Researcher: This site mixes greasy side chains with charged ones, across a helix, a strand and the loop between them. How can a binder cover the carbon without stranding the charges? The target is a DUF2188 domain-containing protein from an unclassified Rhodanobacter, and the binder is a nanobody.

Target sequence: MSVVFTIKEESNGLWGVYRDCELLIKQLTAAAAIKDGRELARLIHGQSGEAVTVALETPYSSILLARYAKPAPMLKLVAA

Starting nanobody: QVKLQESGGGLVQPGESLTLSCAVSVRDAIILAAGWYRQAPGKQREMVASITLGGSTNYLDSVKGRFTVSRDNTKNTVKLQMNSLKPEDTAIYYCNADILSPATVGDYWGQGTQVTVSS

Structure prediction before any mutation:
Amino acid sequence: MSVVFTIKEESNGLWGVYRDCELLIKQLTAAAAIKDGRELARLIHGQSGEAVTVALETPYSSILLARYAKPAPMLKLVAA
Amino acid sequence: QVKLQESGGGLVQPGESLTLSCAVSVRDAIILAAGWYRQAPGKQREMVASITLGGSTNYLDSVKGRFTVSRDNTKNTVKLQMNSLKPEDTAIYYCNADILSPATVGDYWGQGTQVTVSS
Repeated sequence: MSVVFTIKEESNGLWGVYRDCELLIKQLTAAAAIKDGRELARLIHGQSGEAVTVALETPYSSILLARYAKPAPMLKLVAA
Repeated sequence: QVKLQESGGGLVQPGESLTLSCAVSVRDAIILAAGWYRQAPGKQREMVASITLGGSTNYLDSVKGRFTVSRDNTKNTVKLQMNSLKPEDTAIYYCNADILSPATVGDYWGQGTQVTVSS
């Protein structure tokens, strides 16, 4: 299972952070929305272990800002 | 059930400091945006400080340089450090936050904590 967050401009230069189609955080500057979206993805991944992506959506492109994959079972057992 | 609880209020003399804390009752919740508001007797509630999930802050002009809002996202807490307290800071202080739980997003208020600054 994966979680997708999207950062999109709403209007008047203000931005929001979405989970799928649900607006979670609104009325942000672009910089604040990027920071909040990345932090939210980090926290959700840390709490649940779910794979998480966050992308910046523009009318012309989708820019991947972060991707957190589920840890493989053996990654934590790799010798130091 | 999601609840916010303030703590750290009290009676102090001018120039002293207090730290207010706001905690959310549910472990799986995430505090999105949060803020501190205050209401003195006979006055309207006013925003004192706010903080975004990513750490951006905003302050009421009269508290800039004296108050600092911060958050600990792993403990689900938001704090207000109040330095150089003045009698005009006397009020009930409320925590307000947008909270993401597994099922929904909601706006919540704490019940308030009294801060009294007297000569």

Modeller: Every structure here is computed, and each verdict on binding comes from assessing those predicted interfaces, with nothing measured. Numbering is sequential along each chain, not an antibody scheme. Each trial mutates the incumbent, the best binder so far.

Researcher: The first trial changes alanine 29 to threonine and leucine 32 to phenylalanine in CDR1, and valine 105 to isoleucine in CDR3. Leu32 rests on target Ile25, Ala29 grazes target Gln47, and Val105 brushes target Glu22 and Leu24. Does the variant at least match the incumbent?

Modeller: No, it is predicted to fall far short, with no reliable docking. All three side chains grow, so crowding is plausible, but none can be singled out.

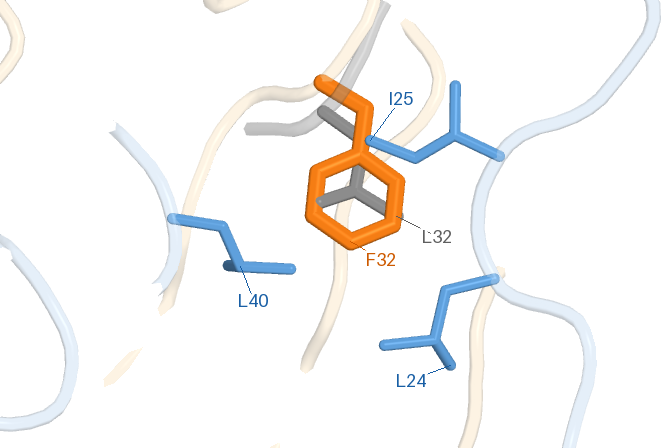
Leucine 32 to phenylalanine near target Leu24, Ile25 and Leu40, with the old side chain gray, the new one orange and the target blue. These views use one predicted model apiece and draw its polar contacts as dashes; the discussion ignores those that don't recur across predictions.

Researcher: Take arginine 27 to glycine, aspartate 28 to alanine and leucine 32 to methionine. The first two only skim target Gln47, while Leu32 meets target Ile25. Would binding be unaffected?

Modeller: No, predicted binding drops, and the binder's placement becomes uncertain. Glycine may loosen CDR1, or flexible methionine may fit less snugly than leucine.

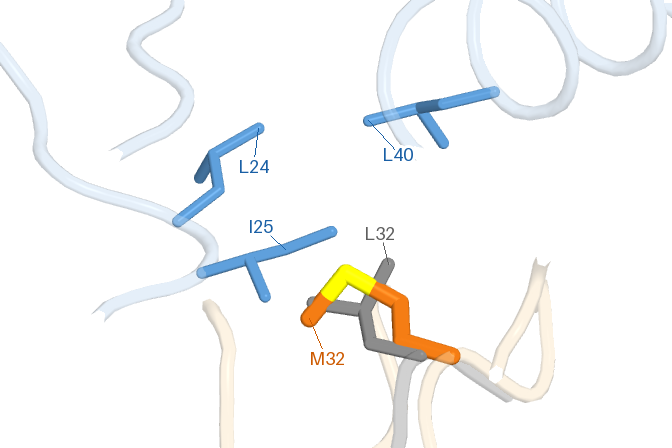
Leucine 32 to methionine near target Leu24, Ile25 and Leu40.

Researcher: Arg27 lies by target Gln47, Leu32 on target Ile25, and CDR3's Leu100 on target Leu24. True or false: arginine 27 to histidine, leucine 32 to aspartate and leucine 100 to arginine would boost affinity.

Modeller: False; predicted affinity falls sharply, and no convincing complex emerges. Two leucines facing hydrocarbon become charged, and stripping water from those charges is probably costly.

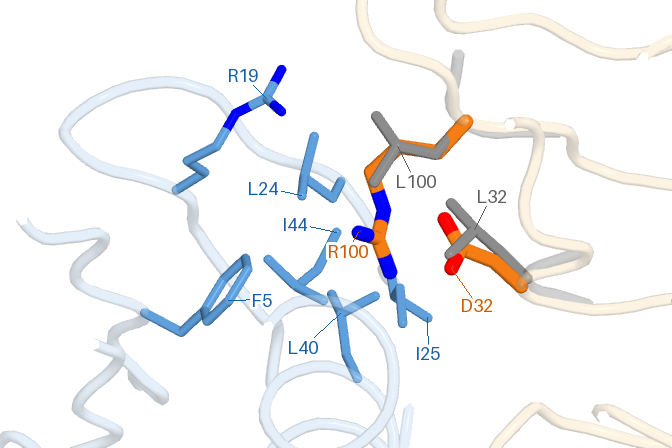
Leucine 100 to arginine and leucine 32 to aspartate, laid onto the earlier pose, near target Leu24, Ile25 and Leu40.

Researcher: In CDR2, Thr52 hydrogen-bonds to target Asp36, and Leu53 lies against the target helix at Asp36, Glu39 and Leu40. Leu100 touches target Leu24. Do threonine 52 to valine, leucine 53 to glycine and leucine 100 to valine enhance binding?

Modeller: No, they greatly reduce predicted binding and leave the docking unresolved. Valine lacks threonine's hydroxyl and glycine has no side chain, so both polar and nonpolar contacts are probably lost.

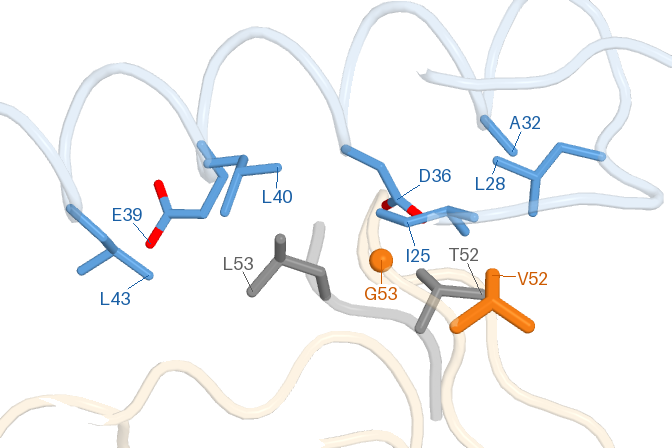
Leucine 53 to glycine and threonine 52 to valine, laid onto the earlier pose, near target Asp36, Glu39 and Leu40.

Researcher: How would leucine 53 to tyrosine alone change the interaction, given that leucine covers target Asp36, Glu39 and Leu40?

Modeller: It is predicted to weaken it. Tyrosine keeps those neighbours and adds target Ile25, but two hydrogen bonds disappear: binder Gly54's backbone to target Asp36, and binder Asn73 to target Glu39. The bigger ring seems to displace the polar contacts around it.

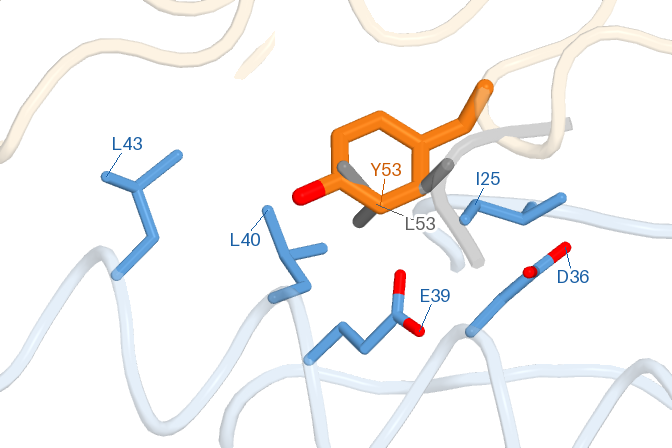
Leucine 53 to tyrosine near target Ile25, Asp36, Glu39 and Leu40.

Researcher: Predict how leucine 32 to tyrosine, threonine 52 to histidine and leucine 100 to valine affect complex formation. The old residues contact target Ile25, Asp36 and Leu24, respectively.

Modeller: Complex formation is predicted to be disfavoured. Tyr32 spans target Leu24 and Ile25, Val100 reaches target Phe5, Leu24 and Leu40, and the CDR3 backbone bonds to target Arg19. However, binder positions 52, 53 and 54 all let go of target Asp36, and binder Asn73 loses target Glu39. Those losses on the helix apparently outweigh the gains.

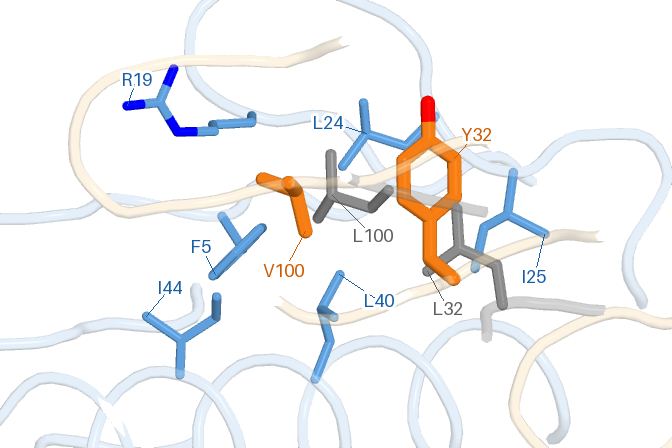
Leucine 100 to valine and leucine 32 to tyrosine near target Phe5, Leu24, Ile25 and Leu40.

Researcher: CDR1's Ile30 sits against target Leu40, Leu43, Ile44 and Gln47. Leu53 covers target Asp36, Glu39 and Leu40, and Val105 grazes target Glu22 and Leu24. Do isoleucine 30 to leucine, leucine 53 to tyrosine and valine 105 to aspartate hold the incumbent's level?

Modeller: No, the prediction puts them far below it, without a dependable binding mode. Tyr53 is already unfavourable alone, and aspartate near target Glu22 may add repulsion.

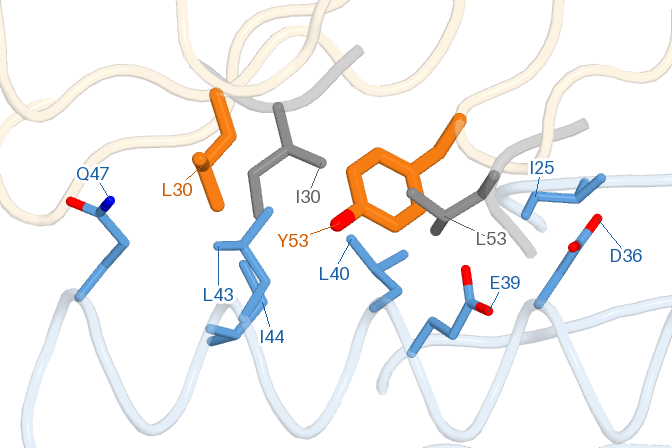
Leucine 53 to tyrosine and isoleucine 30 to leucine near target Asp36, Leu40, Leu43 and Ile44.

Researcher: Two of Leu53's partners, target Asp36 and Glu39, are acidic, and only target Leu40 is nonpolar. Would leucine 53 to serine leave binding unaffected?

Modeller: No, predicted binding drops steeply, and the binder finds no settled position. This single mutation suggests that leucine's carbon surface, covering target Leu40 and the stems of the acids, matters more than a hydroxyl could.

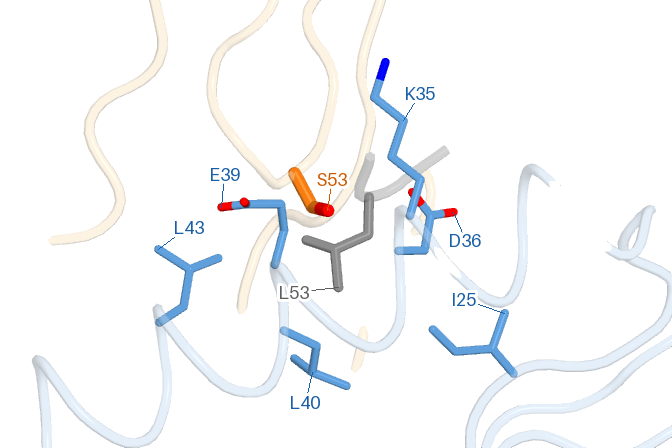
Leucine 53 to serine near target Asp36, Glu39 and Leu40.

Researcher: Leu32 and Leu100 lean on target Ile25 and Leu24, and Thr52 bonds to target Asp36. True or false: leucine 32 to phenylalanine, threonine 52 to aspartate and leucine 100 to glutamate would raise affinity.

Modeller: False; computed affinity goes far down, with no trustworthy docking. One new carboxylate would face target Asp36 and the other a leucine, and either could be responsible, as could the added ring.

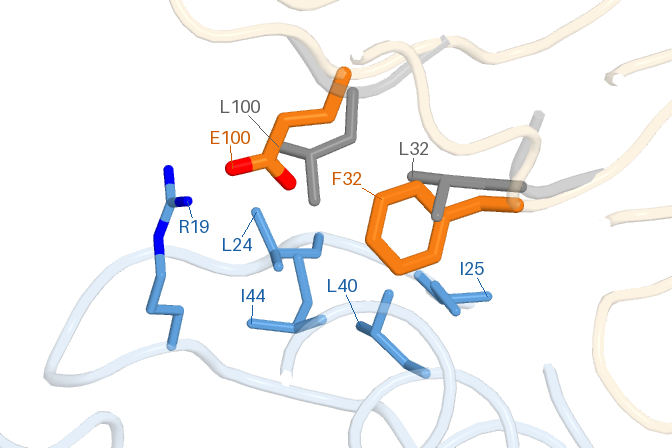
Leucine 32 to phenylalanine and leucine 100 to glutamate, laid onto the earlier pose, near target Arg19, Leu24 and Ile25.

Researcher: Do arginine 27 to glutamate, leucine 32 to isoleucine and leucine 53 to proline enhance binding? Arg27 skims target Gln47, Leu32 touches target Ile25, and Leu53 meets target Asp36, Glu39 and Leu40.

Modeller: No, they reduce predicted binding. Glu27 has no lasting partner, Ile32 adds target Leu24, and Pro53 keeps the helix contacts while adding target Ile25. Binder Ile30 loses target Leu40, and binder Leu100 trades target Leu24 for Ile44. Proline's nonpolar ring may partly stand in for leucine, but these contacts don't clearly explain the decline.

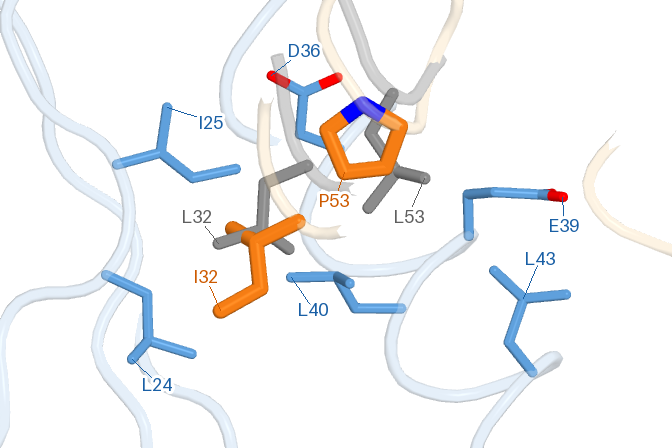
Leucine 53 to proline and leucine 32 to isoleucine near target Leu24, Ile25, Asp36 and Leu40.

Researcher: How would alanine 34 to methionine, glycine 54 to phenylalanine and aspartate 107 to glutamate change the interaction? Gly54's backbone bonds to target Asp36, while Ala34 in CDR1 and Asp107 in CDR3 have no regular partners.

Modeller: They are predicted to strengthen it, so this becomes the incumbent. The binder shifts, and Phe54 lies on target Asp36, Glu39 and Leu40, its backbone bonded to target Lys35. Glu107 just reaches target Lys26, and Met34 makes no consistent contact. Binder Ser56 now bonds to target Asp36, Asn58 to the backbone of target Gln27, and Leu32 reaches target Leu40, although binder Ile30 gives up target Leu40, Ile44 and Gln47. The ring covering the helix is the likeliest cause, but it is not isolated.

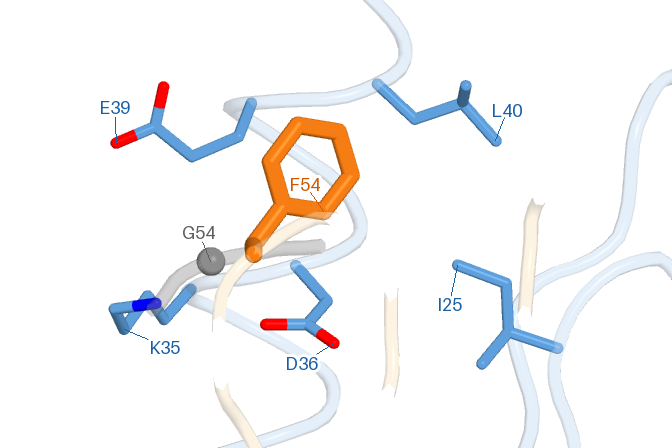
Glycine 54 to phenylalanine near target Lys35, Asp36, Glu39 and Leu40.

Researcher: In this incumbent, Val105 presses on target Glu22 and Leu24, with a backbone hydrogen bond to that glutamate. Predict the effect of valine 105 to phenylalanine on complex formation.

Modeller: Complex formation is predicted to be favoured, and Phe105 is carried forward. It keeps both neighbours without the hydrogen bond, and binder Thr52 gains contact with target Ile25. The broad ring probably covers this strand better than valine does.

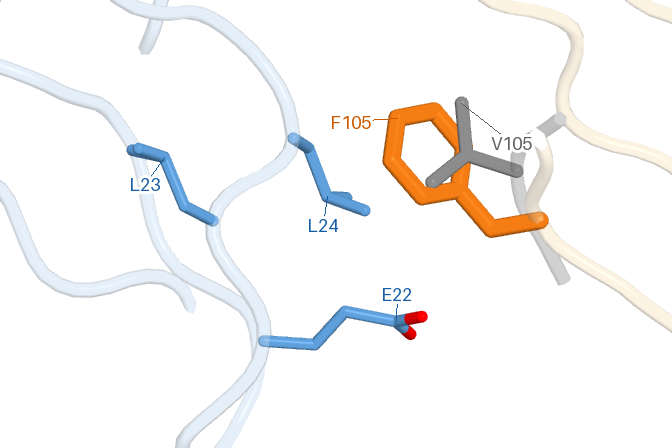
Valine 105 to phenylalanine near target Glu22, Leu23 and Leu24.

Researcher: Ile30 now touches target Leu43, Leu32 touches target Leu24 and Leu40, and Phe105 touches target Glu22 and Leu24. Do isoleucine 30 to valine, leucine 32 to phenylalanine and phenylalanine 105 to tyrosine at least equal the incumbent?

Modeller: No, they are predicted to fall well short, with no credible docking. Every variant with Phe32 has fared badly, hinting at crowding, though it always comes with other mutations.

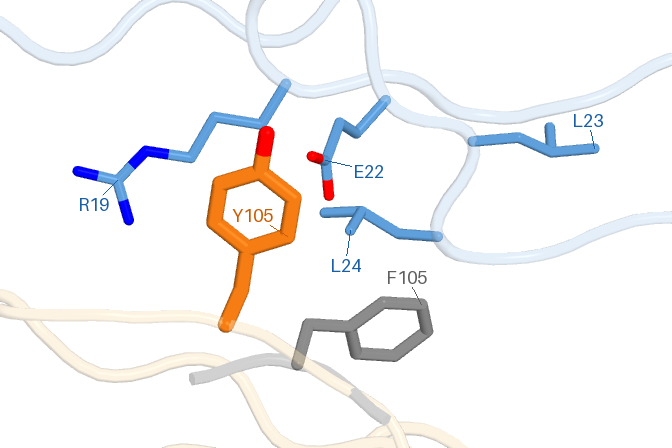
Phenylalanine 105 to tyrosine near target Arg19, Glu22 and Leu24.

Researcher: Ser56 bonds to target Asp36, Asn58 bonds to the backbone of target Gln27, and Glu107 now forms a salt bridge with target Lys26. Would serine 56 to tyrosine, asparagine 58 to valine and glutamate 107 to tyrosine leave binding unchanged?

Modeller: No, modelled binding drops heavily, and the binder's position is undetermined. Three polar links are probably disrupted at once, so their individual worth is unknown.

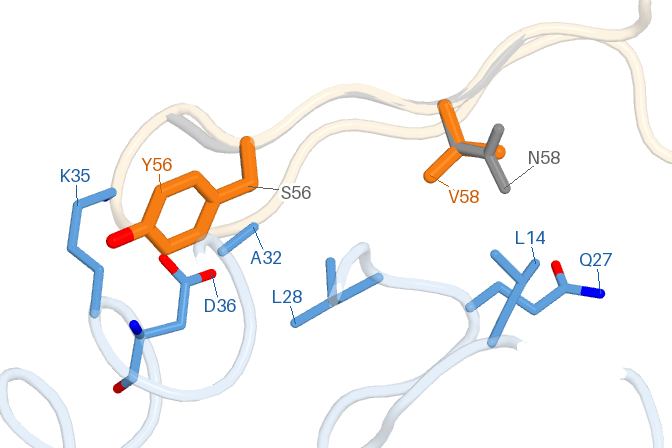
Serine 56 to tyrosine and asparagine 58 to valine, laid onto the earlier pose, near target Gln27, Lys35 and Asp36.

Researcher: Ala33 in CDR1 and Thr57 in CDR2 make no sustained contact, while Asn58 holds the backbone of target Gln27. True or false: alanine 33 to threonine, threonine 57 to isoleucine and asparagine 58 to arginine would boost affinity.

Modeller: True, predicted affinity goes up, and all three join the incumbent. Arg58 keeps the backbone bond, adds another hydrogen bond to target Gln27 and lies against it. Thr33 grazes target Ile25 as Thr52 leaves it, and Ile57 has no steady partner. Arginine's reach and multiple donors plausibly suit this loop, though its companions may contribute.

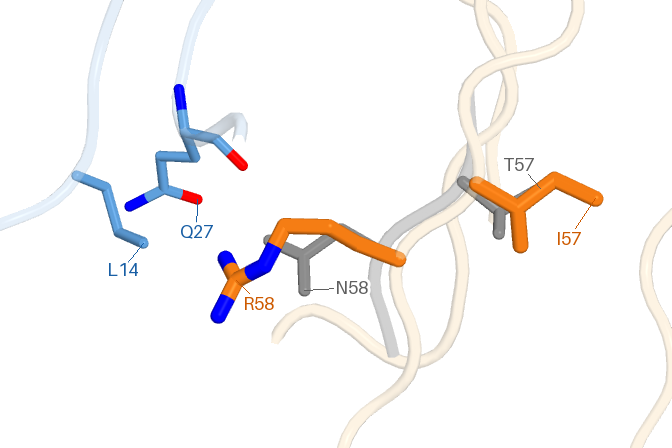
Asparagine 58 to arginine and threonine 57 to isoleucine near target Leu14 and Gln27.

Researcher: Do phenylalanine 54 to tyrosine, aspartate 98 to asparagine and leucine 100 to asparagine enhance binding? Phe54 covers target Asp36, Glu39 and Leu40. In CDR3, Asp98 skims target Leu24 and Lys26, and Leu100 skims target Arg19, Leu24 and Ile44.

Modeller: No, predicted binding is much reduced, and no clear arrangement emerges. Two nonpolar side chains gain polar groups and a negative charge near target Lys26 vanishes; any of these could matter.

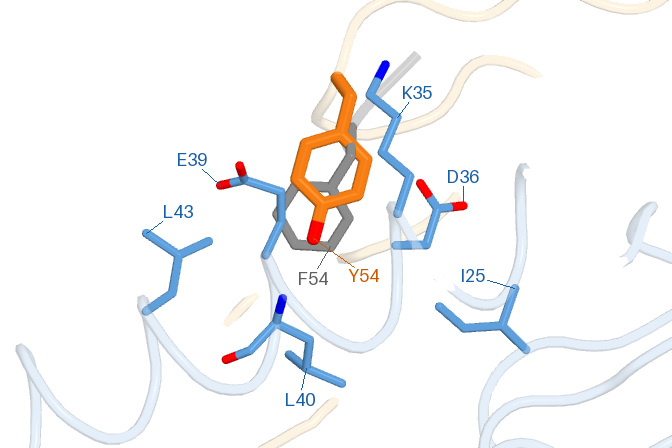
Phenylalanine 54 to tyrosine near target Lys35, Asp36, Glu39 and Leu40.

Researcher: Leu32 bridges target Leu24, Ile25 and Leu40, Thr52 bonds to target Asp36, and Phe54 lies on the target helix. How would leucine 32 to methionine, threonine 52 to histidine and phenylalanine 54 to valine change the interaction?

Modeller: They are expected to weaken it greatly, leaving the docking in doubt. Valine probably covers too little of the helix, and histidine may not reproduce threonine's bond.

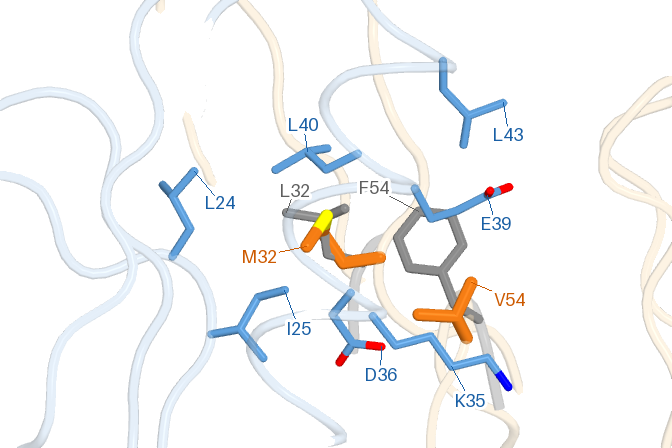
Phenylalanine 54 to valine and leucine 32 to methionine near target Leu24, Ile25, Asp36 and Leu40.

Researcher: Predict complex formation after phenylalanine 54 to glycine, threonine 104 to serine and phenylalanine 105 to valine. Phe54 covers target Asp36, Glu39 and Leu40, Phe105 covers target Glu22 and Leu24, and Thr104 has no regular contact.

Modeller: It is predicted to be strongly disfavoured. Gly54's backbone bonds to target Lys35 and Asp36, Val105 recovers its backbone bond to target Glu22, and Ser104 grazes target Arg19 and Glu22. Binder Ile30 regains its earlier helix contacts, but binder Ser56 loses target Asp36, Arg58 loses its backbone bond to target Gln27, and Glu107 loses its salt bridge. The two rings may help hold the orientation that allows those polar links.

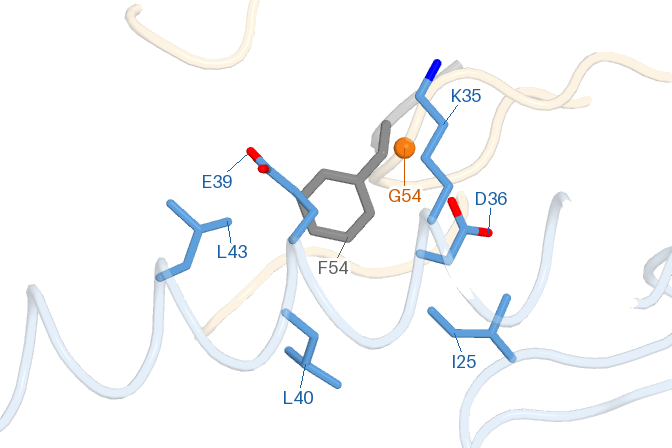
Phenylalanine 54 to glycine near target Lys35, Asp36, Glu39 and Leu40.

Researcher: Which design comes out best overall?

Modeller: The incumbent carrying Thr33, Met34, Phe54, Ile57, Arg58, Phe105 and Glu107. It is predicted to bind far better than the start, with a confidently modelled interface.

Final nanobody: QVKLQESGGGLVQPGESLTLSCAVSVRDAIILTMGWYRQAPGKQREMVASITLFGSIRYLDSVKGRFTVSRDNTKNTVKLQMNSLKPEDTAIYYCNADILSPATFGEYWGQGTQVTVSS

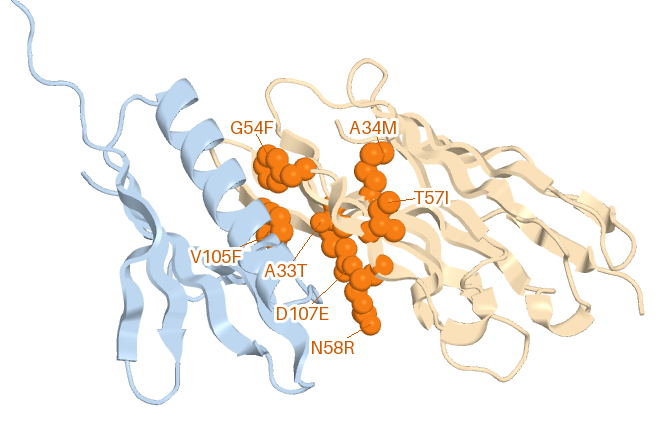
The final complex, with the target pale blue, the binder pale orange and side chains that differ from the start as orange spheres.

Researcher: What does this target want from a binder?

Modeller: The predictions favour nonpolar cover bordered by polar links. For cover, they favour binder Phe54 on the target helix, Phe105 on target Glu22 and Leu24, Leu32 across target Leu24, Ile25 and Leu40, and Ile30 on target Leu43. Around these, they favour small hydroxyl side chains at binder 52 and 56 for target Asp36, arginine at 58 for target Gln27, and glutamate at 107 for target Lys26.

They disfavour serine or tyrosine in place of binder Leu53, judged in the starting pose. Only those mutations and the gain from Phe105 are seen in isolation. More tentatively, the predictions argue against charges at binder 32 and 100, rings at 32, replacing Thr52 and shrinking Phe54.